The target was a nucleotidyltransferase domain-containing protein from Chloroflexota.

Target sequence: MTISEETLQSIVQRIVKEFKPQKIILFGSYARGEAKSSSDLDLVIIKDSNLPRTQRYAQVRRLFWGMGIPMDILVYTPQEFERYQSVPGSFTYTVTREGRVLYG

Starting nanobody (VHH), numbered sequentially along the chain: QVQLQESGGGLVQAGGSLRLSCVASGRTISTDLMVWFRQAPGKERKFVAAIDDDGIAYAESVKGRFTISRDNAKNTVHLQMNSLKPEDTAVYYCHSFSYSSHKFYWGKGTQVTVSS

Predicted structure:
Amino acid sequence: MTISEETLQSIVQRIVKEFKPQKIILFGSYARGEAKSSSDLDLVIIKDSNLPRTQRYAQVRRLFWGMGIPMDILVYTPQEFERYQSVPGSFTYTVTREGRVLYG
Amino acid sequence: QVQLQESGGGLVQAGGSLRLSCVASGRTISTDLMVWFRQAPGKERKFVAAIDDDGIAYAESVKGRFTISRDNAKNTVHLQMNSLKPEDTAVYYCHSFSYSSHKFYWGKGTQVTVSS
Repeated sequence: MTISEETLQSIVQRIVKEFKPQKIILFGSYARGEAKSSSDLDLVIIKDSNLPRTQRYAQVRRLFWGMGIPMDILVYTPQEFERYQSVPGSFTYTVTREGRVLYG
Repeated sequence: QVQLQESGGGLVQAGGSLRLSCVASGRTISTDLMVWFRQAPGKERKFVAAIDDDGIAYAESVKGRFTISRDNAKNTVHLQMNSLKPEDTAVYYCHSFSYSSHKFYWGKGTQVTVSS
């Protein structure tokens, strides 16, 4: 089963409320309209932080412990995301062009 | 075809220890984000611990009792679980994100049961 738009917005609102990020971007199969019941929900979250990547990941992951749907979450600072954002072929370039901004 | 295979689960008395392993095949995981999750019967899957080349993080409920580590020579991530409690009973899943290929992978899980 793929997640509904209502469930997606609920996830976004919880991240916004509890984590207060600058931006949330959906990417991968859900963003391309190709999601299947086995597809991961892929999110990039952009948040100013002095913490290492693993600690930022842990902060967000504590909000979600699973919803019956595999969730893949990446947390970037704005500086990390922007570093290669304009470089064709980079991950953040691809997310920028193909992703769906859900917040920010 | 990347595969993650967990092992080391089993039945253990409260206060005991177990060491879980996640062996990767099909790619080198030395720079990946590697994560352990667990799922108790009838509950949602919860974050346990994460490691990458930038650092390590733990869920609050396991901090001080569990240790995540990586053995790059064996392409393996471990979870050392000490002072086990019945509430640690769950299926433990290995999960990875490849920063280079931007792919996510899940293992099939290993059962840990802690009896009182």

All structures and effects on binding were predicted by computation, and none was measured experimentally.

The first mutant, p.Asp52Glu + p.Gly55Trp + p.Ile56Met, altered the binder's CDR2. Asp52 had formed a salt bridge with target Arg53 and rested against target Thr54, Gly55 had grazed Thr54, and the Ile56 backbone had hydrogen-bonded to target Thr54 and Gln55. The mutant ranked far lower than the starting design, which remained the reference. No reliable binding mode emerged. The added bulk may have crowded Thr54, although no single mutation could be blamed.

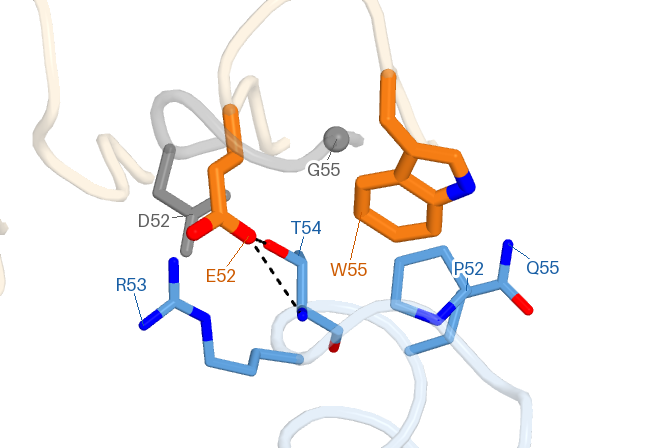
Binder p.Asp52Glu + p.Gly55Trp beside target Pro52, Arg53, Thr54 and Gln55, with old side chains in gray, new ones in orange and target residues in blue. Only one of the repeated predictions is pictured each time, with dashes for its possible hydrogen bonds; the discussion ignores those that don't recur across predictions.

The mutation p.Asp54Met replaced a binder aspartate that touched target Pro52 and held target Arg53 through a salt bridge and a hydrogen bond to its backbone. Computed binding went down, and the methionine could not be placed with confidence. A hydrophobic side chain plausibly suited the neighborhood of the positively charged arginine less well than an acidic one.

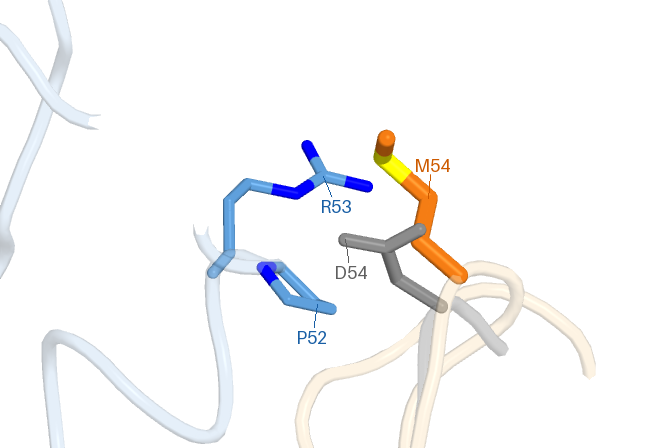
Binder p.Asp54Met with target Pro52 and Arg53.

In p.Gly55Ser + p.His95Gln + p.Phe97Asp, the glycine near target Thr54 changed together with two CDR3 residues: His95, hydrogen-bonded to target Asp72, and Phe97, which lay against target Leu74. This mutant was predicted to bind worse than the reference. Its contacts were uncertain, but a carboxylate in place of the ring could have cost hydrophobic packing and repelled Asp72. The effects of the three mutations were not separable.

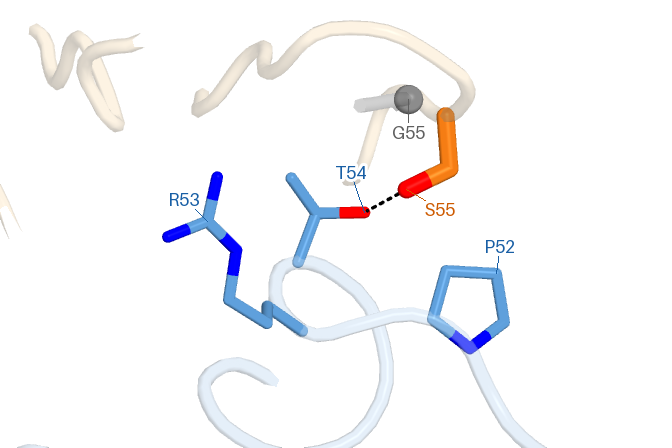
Binder p.Gly55Ser near target Pro52, Arg53 and Thr54.

The mutant p.Ile51Val + p.Gly55Glu + p.Ala57Asp changed two binder residues in marginal contact with target Thr54, along with Ala57, which sat against target Thr54 and Gln55. The combination was computed to be strongly unfavorable and gave no dependable complex. One possible cause was the cost of burying a charge where the small methyl group of Ala57 had fitted.

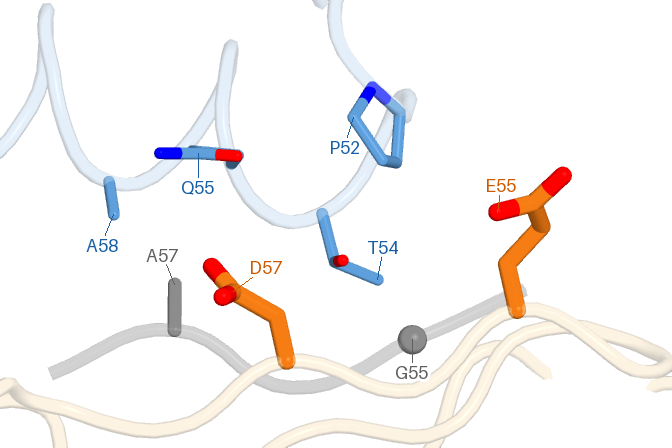
Binder p.Gly55Glu + p.Ala57Asp with target Pro52, Thr54, Gln55 and Ala58.

In CDR3, p.Tyr99Phe removed the hydroxyl from a ring that leaned on target Arg53. Computed binding rose sharply, and this mutant became the reference. Phe99 kept the contact with Arg53, while binder Asp54 lost its salt bridge to that arginine, suggesting that the bridge was dispensable. The site may have preferred a less polar side chain, though the contacts did not explain so large a gain.

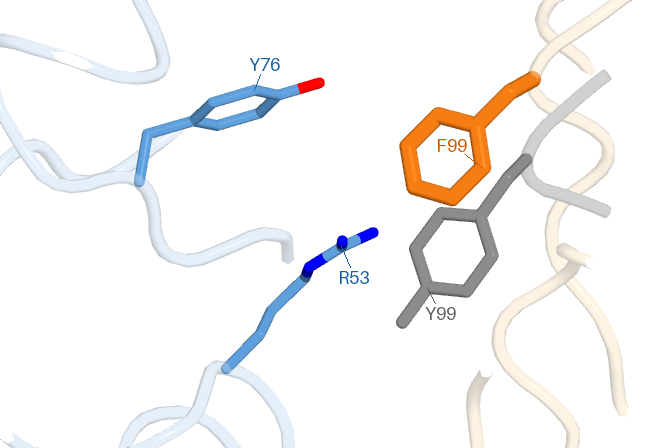
Binder p.Tyr99Phe beside target Arg53 and Tyr76.

Next came p.Asp52Lys + p.Ile56Ser + p.Phe104Met. Binder Asp52 had paired with target Arg53 and touched Thr54, the binder backbone at Ile56 had bonded to target Thr54 and Gln55, and binder Phe104 had covered target Phe27, Asp72 and Leu74. The mutant ranked far below the new reference, with no trustworthy placement on the target. A positive charge facing Arg53 and the loss of the aromatic ring were both plausible contributors.

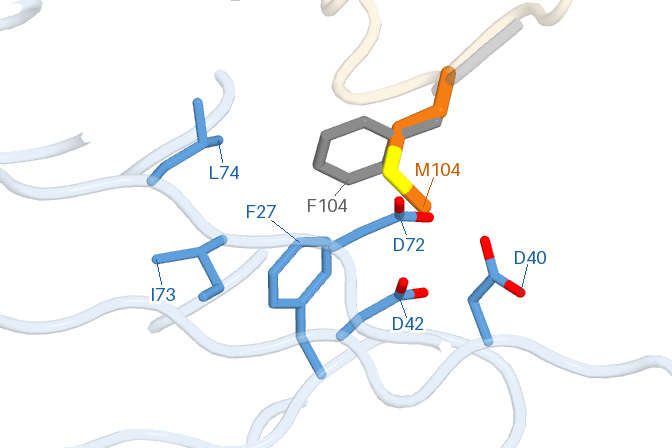
Binder p.Phe104Met, laid onto the earlier design's pose, among target Phe27, Asp40, Asp42, Asp72, Ile73 and Leu74.

The mutation p.Asp54Glu lengthened a binder side chain that still touched target Pro52 and hydrogen-bonded to the backbone of target Arg53. Predicted binding was essentially unchanged, and the reference was retained. Glu54 kept the hydrogen bond, lost the Pro52 contact and approached the like charge of target Glu80. Set against the methionine result, this suggested that polarity or charge mattered more here than exact length.

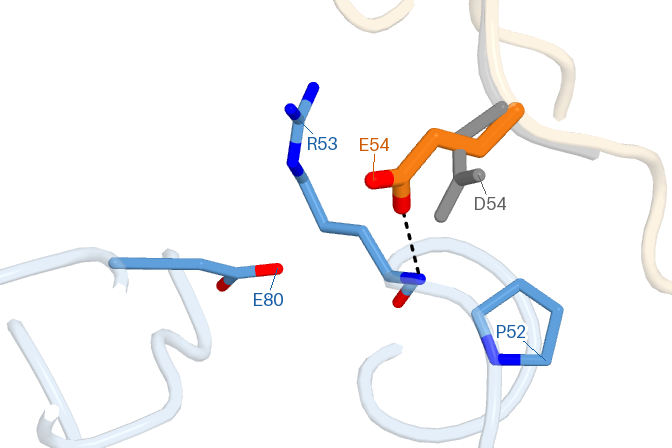
Binder p.Asp54Glu with target Pro52, Arg53 and Glu80.

The same mutation reappeared in p.Asp54Glu + p.Ile56Val + p.Phe99Leu. In the reference, Asp54 contacted target Pro52 and Arg53, the Ile56 backbone bonded to target Thr54 and Gln55, and Phe99 lay on Arg53. The mutant ranked higher, and all three mutations were carried forward as the new reference. Glu54 now made no persistent contact, Val56 kept the backbone bond to Gln55, and Leu99 settled against target Phe91. Binder Glu44 also gained contact with target Trp65. Because p.Asp54Glu alone had been neutral, the gain probably involved one or both of the other mutations, perhaps through the hydrophobic pairing of Leu99 with Phe91.

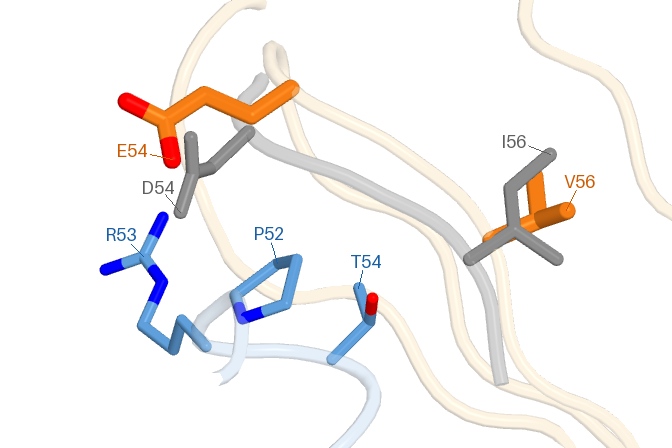
Binder p.Asp54Glu + p.Ile56Val near target Pro52, Arg53 and Thr54.

The mutant p.Asp32Gly + p.Leu33Tyr + p.Asp52Asn spanned CDR1 and CDR2. Binder Asp32 had no stable partner, Leu33 rested on target Tyr57, and Asp52 by now touched only target Thr54. Predicted binding fell steeply, and the interface could not be resolved. Tyrosine may have been too large for the space beside Tyr57, although a more flexible CDR1 or the loss of negative charge could also have contributed.

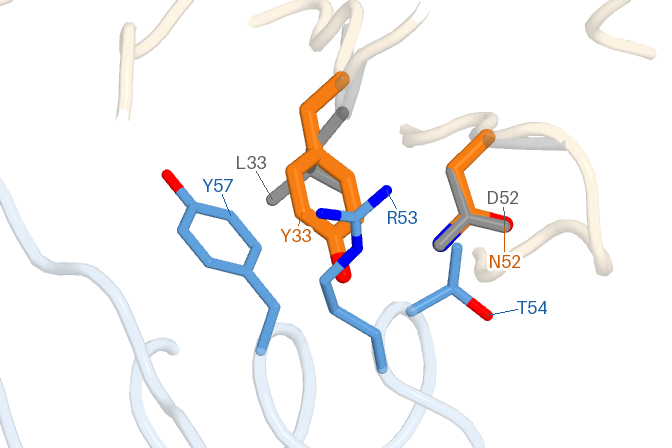
Binder p.Leu33Tyr + p.Asp52Asn, superimposed on the earlier design's pose, with target Arg53, Thr54 and Tyr57.

In p.Val56Thr + p.Ala57Asp + p.Leu99Phe, the replaced binder residues had supplied, respectively, a backbone bond to target Gln55, packing against target Thr54 and Gln55, and contact with target Phe91. The mutant was predicted to bind much worse, and its orientation was uncertain. Since Phe99 had been accommodated earlier and both mutants containing Asp57 fared badly, that aspartate was the leading suspect, though it was never tested alone.

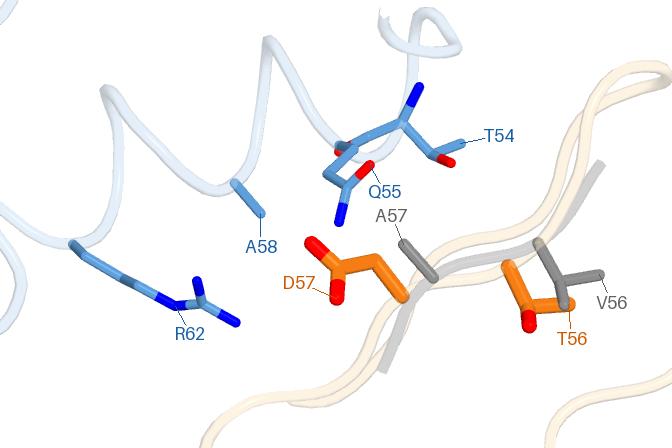
Binder p.Val56Thr + p.Ala57Asp beside target Thr54, Gln55, Ala58 and Arg62.

The mutation p.Phe97Val replaced a binder ring that now spanned target Phe27, Leu74 and Phe91. It was computed to be highly unfavorable. Val97 reached only Leu74, and the binder lost the hydrogen bonds from His95 to target Asp72 and from His102 to the backbone of target Gly89, as well as the Glu44 contact with target Trp65. New contacts of binder Ala50 and Leu99 with target Thr54 and Arg53, respectively, did not compensate. The ring apparently both filled the hydrophobic patch and positioned the rest of CDR3.

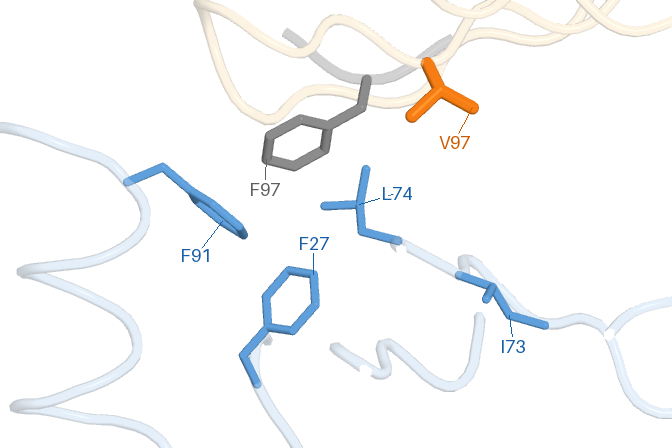
Binder p.Phe97Val among target Phe27, Ile73, Leu74 and Phe91.

Binder Asp53, changed in p.Asp53Ile, had formed a salt bridge with target Arg53 in the starting design but had no lasting contact in the reference. The mutant ranked much lower. Ile53 likewise found no partner, while binder Ala50 gained contact with target Thr54 and binder Glu44 lost contact with target Trp65. These small shifts did not explain the result, although a longer-range attraction to Arg53 may have been lost.

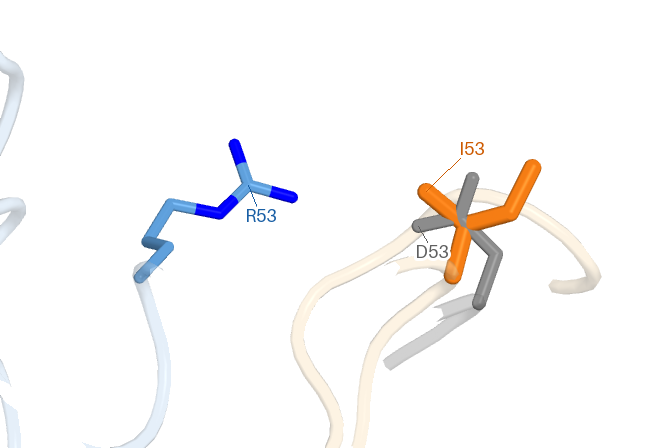
Binder p.Asp53Ile and target Arg53.

In CDR3, p.Phe104His exchanged a binder ring that nestled among target Phe27, Asp42, Asp72, Ile73 and Leu74. The substitution was computed to be very unfavorable, and the new contacts could not be assigned with confidence. Histidine is aromatic but smaller and more polar than phenylalanine, so this site probably depended on hydrophobic surface despite the two nearby target aspartates.

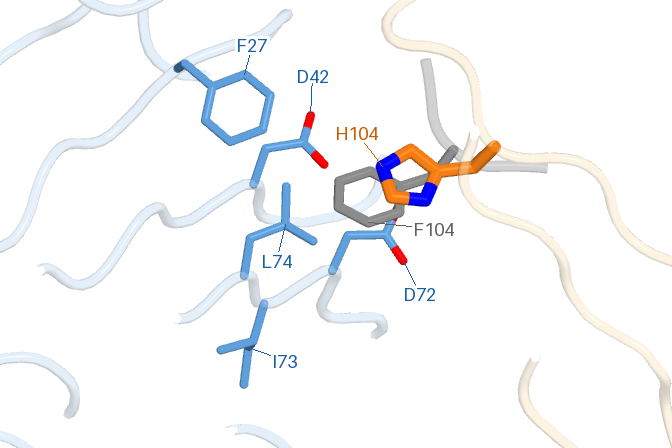
Binder p.Phe104His among target Phe27, Asp42, Asp72, Ile73 and Leu74.

With p.Ala50Gly, the binder shed a methyl group that only brushed target Thr54 and Tyr57. Computed binding dropped markedly, and no well-defined complex was obtained. Such light contacts hardly accounted for the effect; glycine may instead have loosened the strand leading into CDR2.

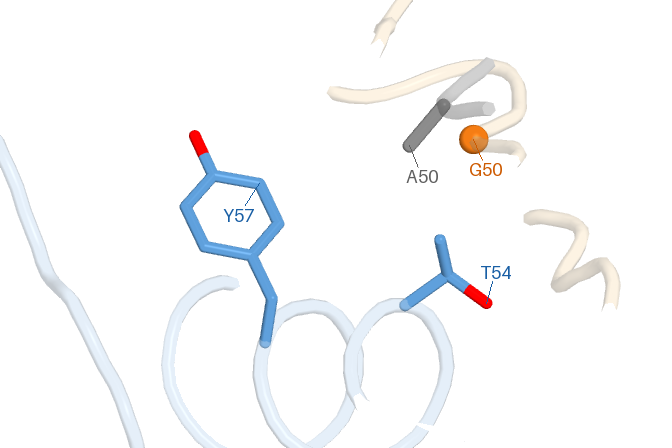
Binder p.Ala50Gly near target Thr54 and Tyr57.

The mutation p.His95Ala replaced the binder imidazole that hydrogen-bonded to target Asp72. This mutant was predicted to bind far worse than the reference and could not be positioned reliably. Alanine has no side-chain donor and fills less space, so it probably left the target carboxylate without a partner next to a hydrophobic patch.

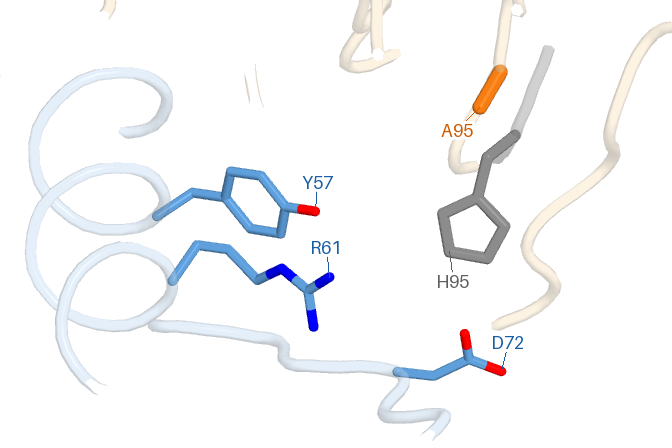
Binder p.His95Ala with target Tyr57, Arg61 and Asp72.

The mutant p.Asp32Leu + p.Phe97Ser + p.Phe104Asp changed the unpaired CDR1 aspartate and both CDR3 phenylalanines. Binder Phe97 had contacted target Phe27, Leu74 and Phe91, and binder Phe104 had contacted target Phe27, Asp42, Asp72, Ile73 and Leu74. It ranked far lower, without a credible binding mode. Two small polar residues presumably left the hydrophobic patch uncovered, and Asp104 may also have been repelled by the target aspartates, but the individual contributions were unknown.

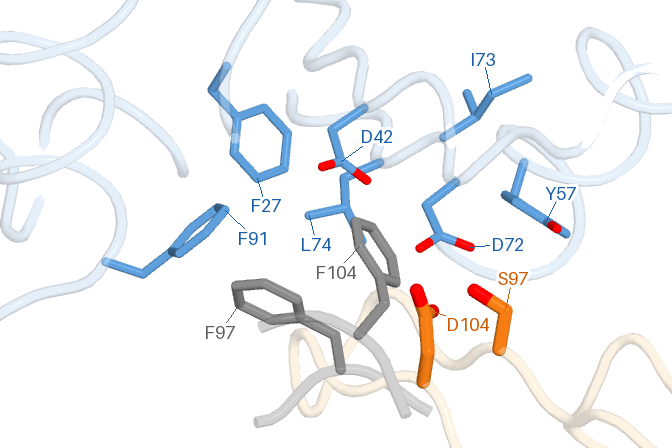
Binder p.Phe97Ser + p.Phe104Asp with target Phe27, Asp42, Tyr57, Asp72, Ile73, Leu74 and Phe91.

In p.Asp32Gly + p.Ala50Lys + p.Phe104Asn, binder Asp32 again had no steady partner, Ala50 had lightly touched target Thr54 and Tyr57, and Phe104 had occupied the site around target Phe27 and Leu74. Computed binding went down steeply, and the geometry of the complex was uncertain. Lysine may have been too long for the space at position 50 and asparagine too polar for position 104, although neither effect could be separated from that of the glycine.

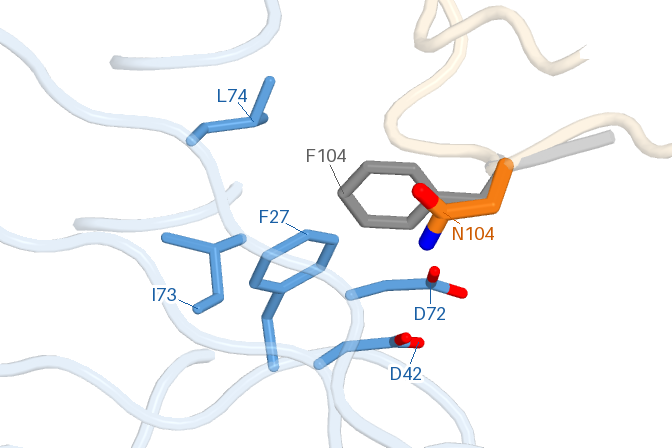
Binder p.Phe104Asn, overlaid on the earlier design's pose, among target Phe27, Asp42, Asp72, Ile73 and Leu74.

The best design overall differed from the start by p.Asp54Glu + p.Ile56Val + p.Tyr99Leu. It ranked far higher than the starting nanobody, and its interface was predicted with confidence.

Final sequence: QVQLQESGGGLVQAGGSLRLSCVASGRTISTDLMVWFRQAPGKERKFVAAIDDEGVAYAESVKGRFTISRDNAKNTVHLQMNSLKPEDTAVYYCHSFSLSSHKFYWGKGTQVTVSS

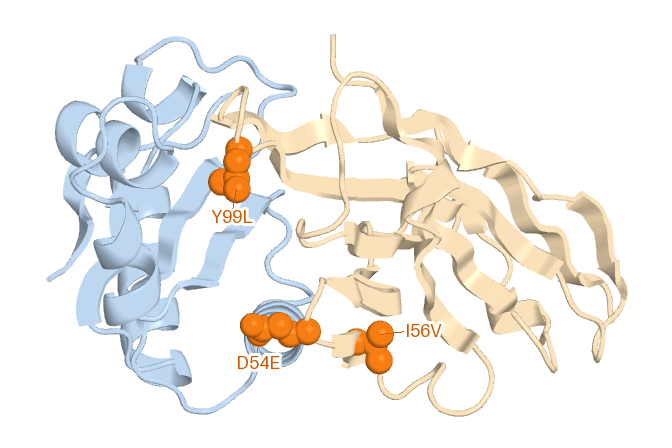
The final complex, with the target in pale blue, the binder in pale orange and the side chains that differ from the start as orange spheres.

The predictions favored a binder whose CDR3 covered the hydrophobic patch of target Phe27, Leu74 and Phe91. This called for phenylalanine at binder positions 97 and 104, histidine at 95 to hydrogen-bond with target Asp72, and a nonpolar residue at 99, where phenylalanine outranked tyrosine and leucine served in the best design. In CDR2, they favored alanine at 50, aspartate at 53 and either acidic residue at 54. Evidence from combined mutations, which was less certain, supported keeping binder Leu33 against target Tyr57, binder Asp52 and Ala57 against target Thr54, and valine or isoleucine at 56, whose backbone bonded to target Gln55. The binder's framework also contributed modelled contacts that were not probed by mutation: Phe37 and Phe47 met target Arg61, Glu44 and Lys46 met target Trp65, and Trp106 hydrogen-bonded to target Asp40.

The changes to avoid, by the same predictions, were smaller or more polar residues at binder positions 97 and 104, loss of the hydrogen-bonding side chain at 95, glycine at 50 and hydrophobic replacements at 53 or 54. Added bulk or charge at 50, 55 and 57, close to target Thr54, was probably also disfavored.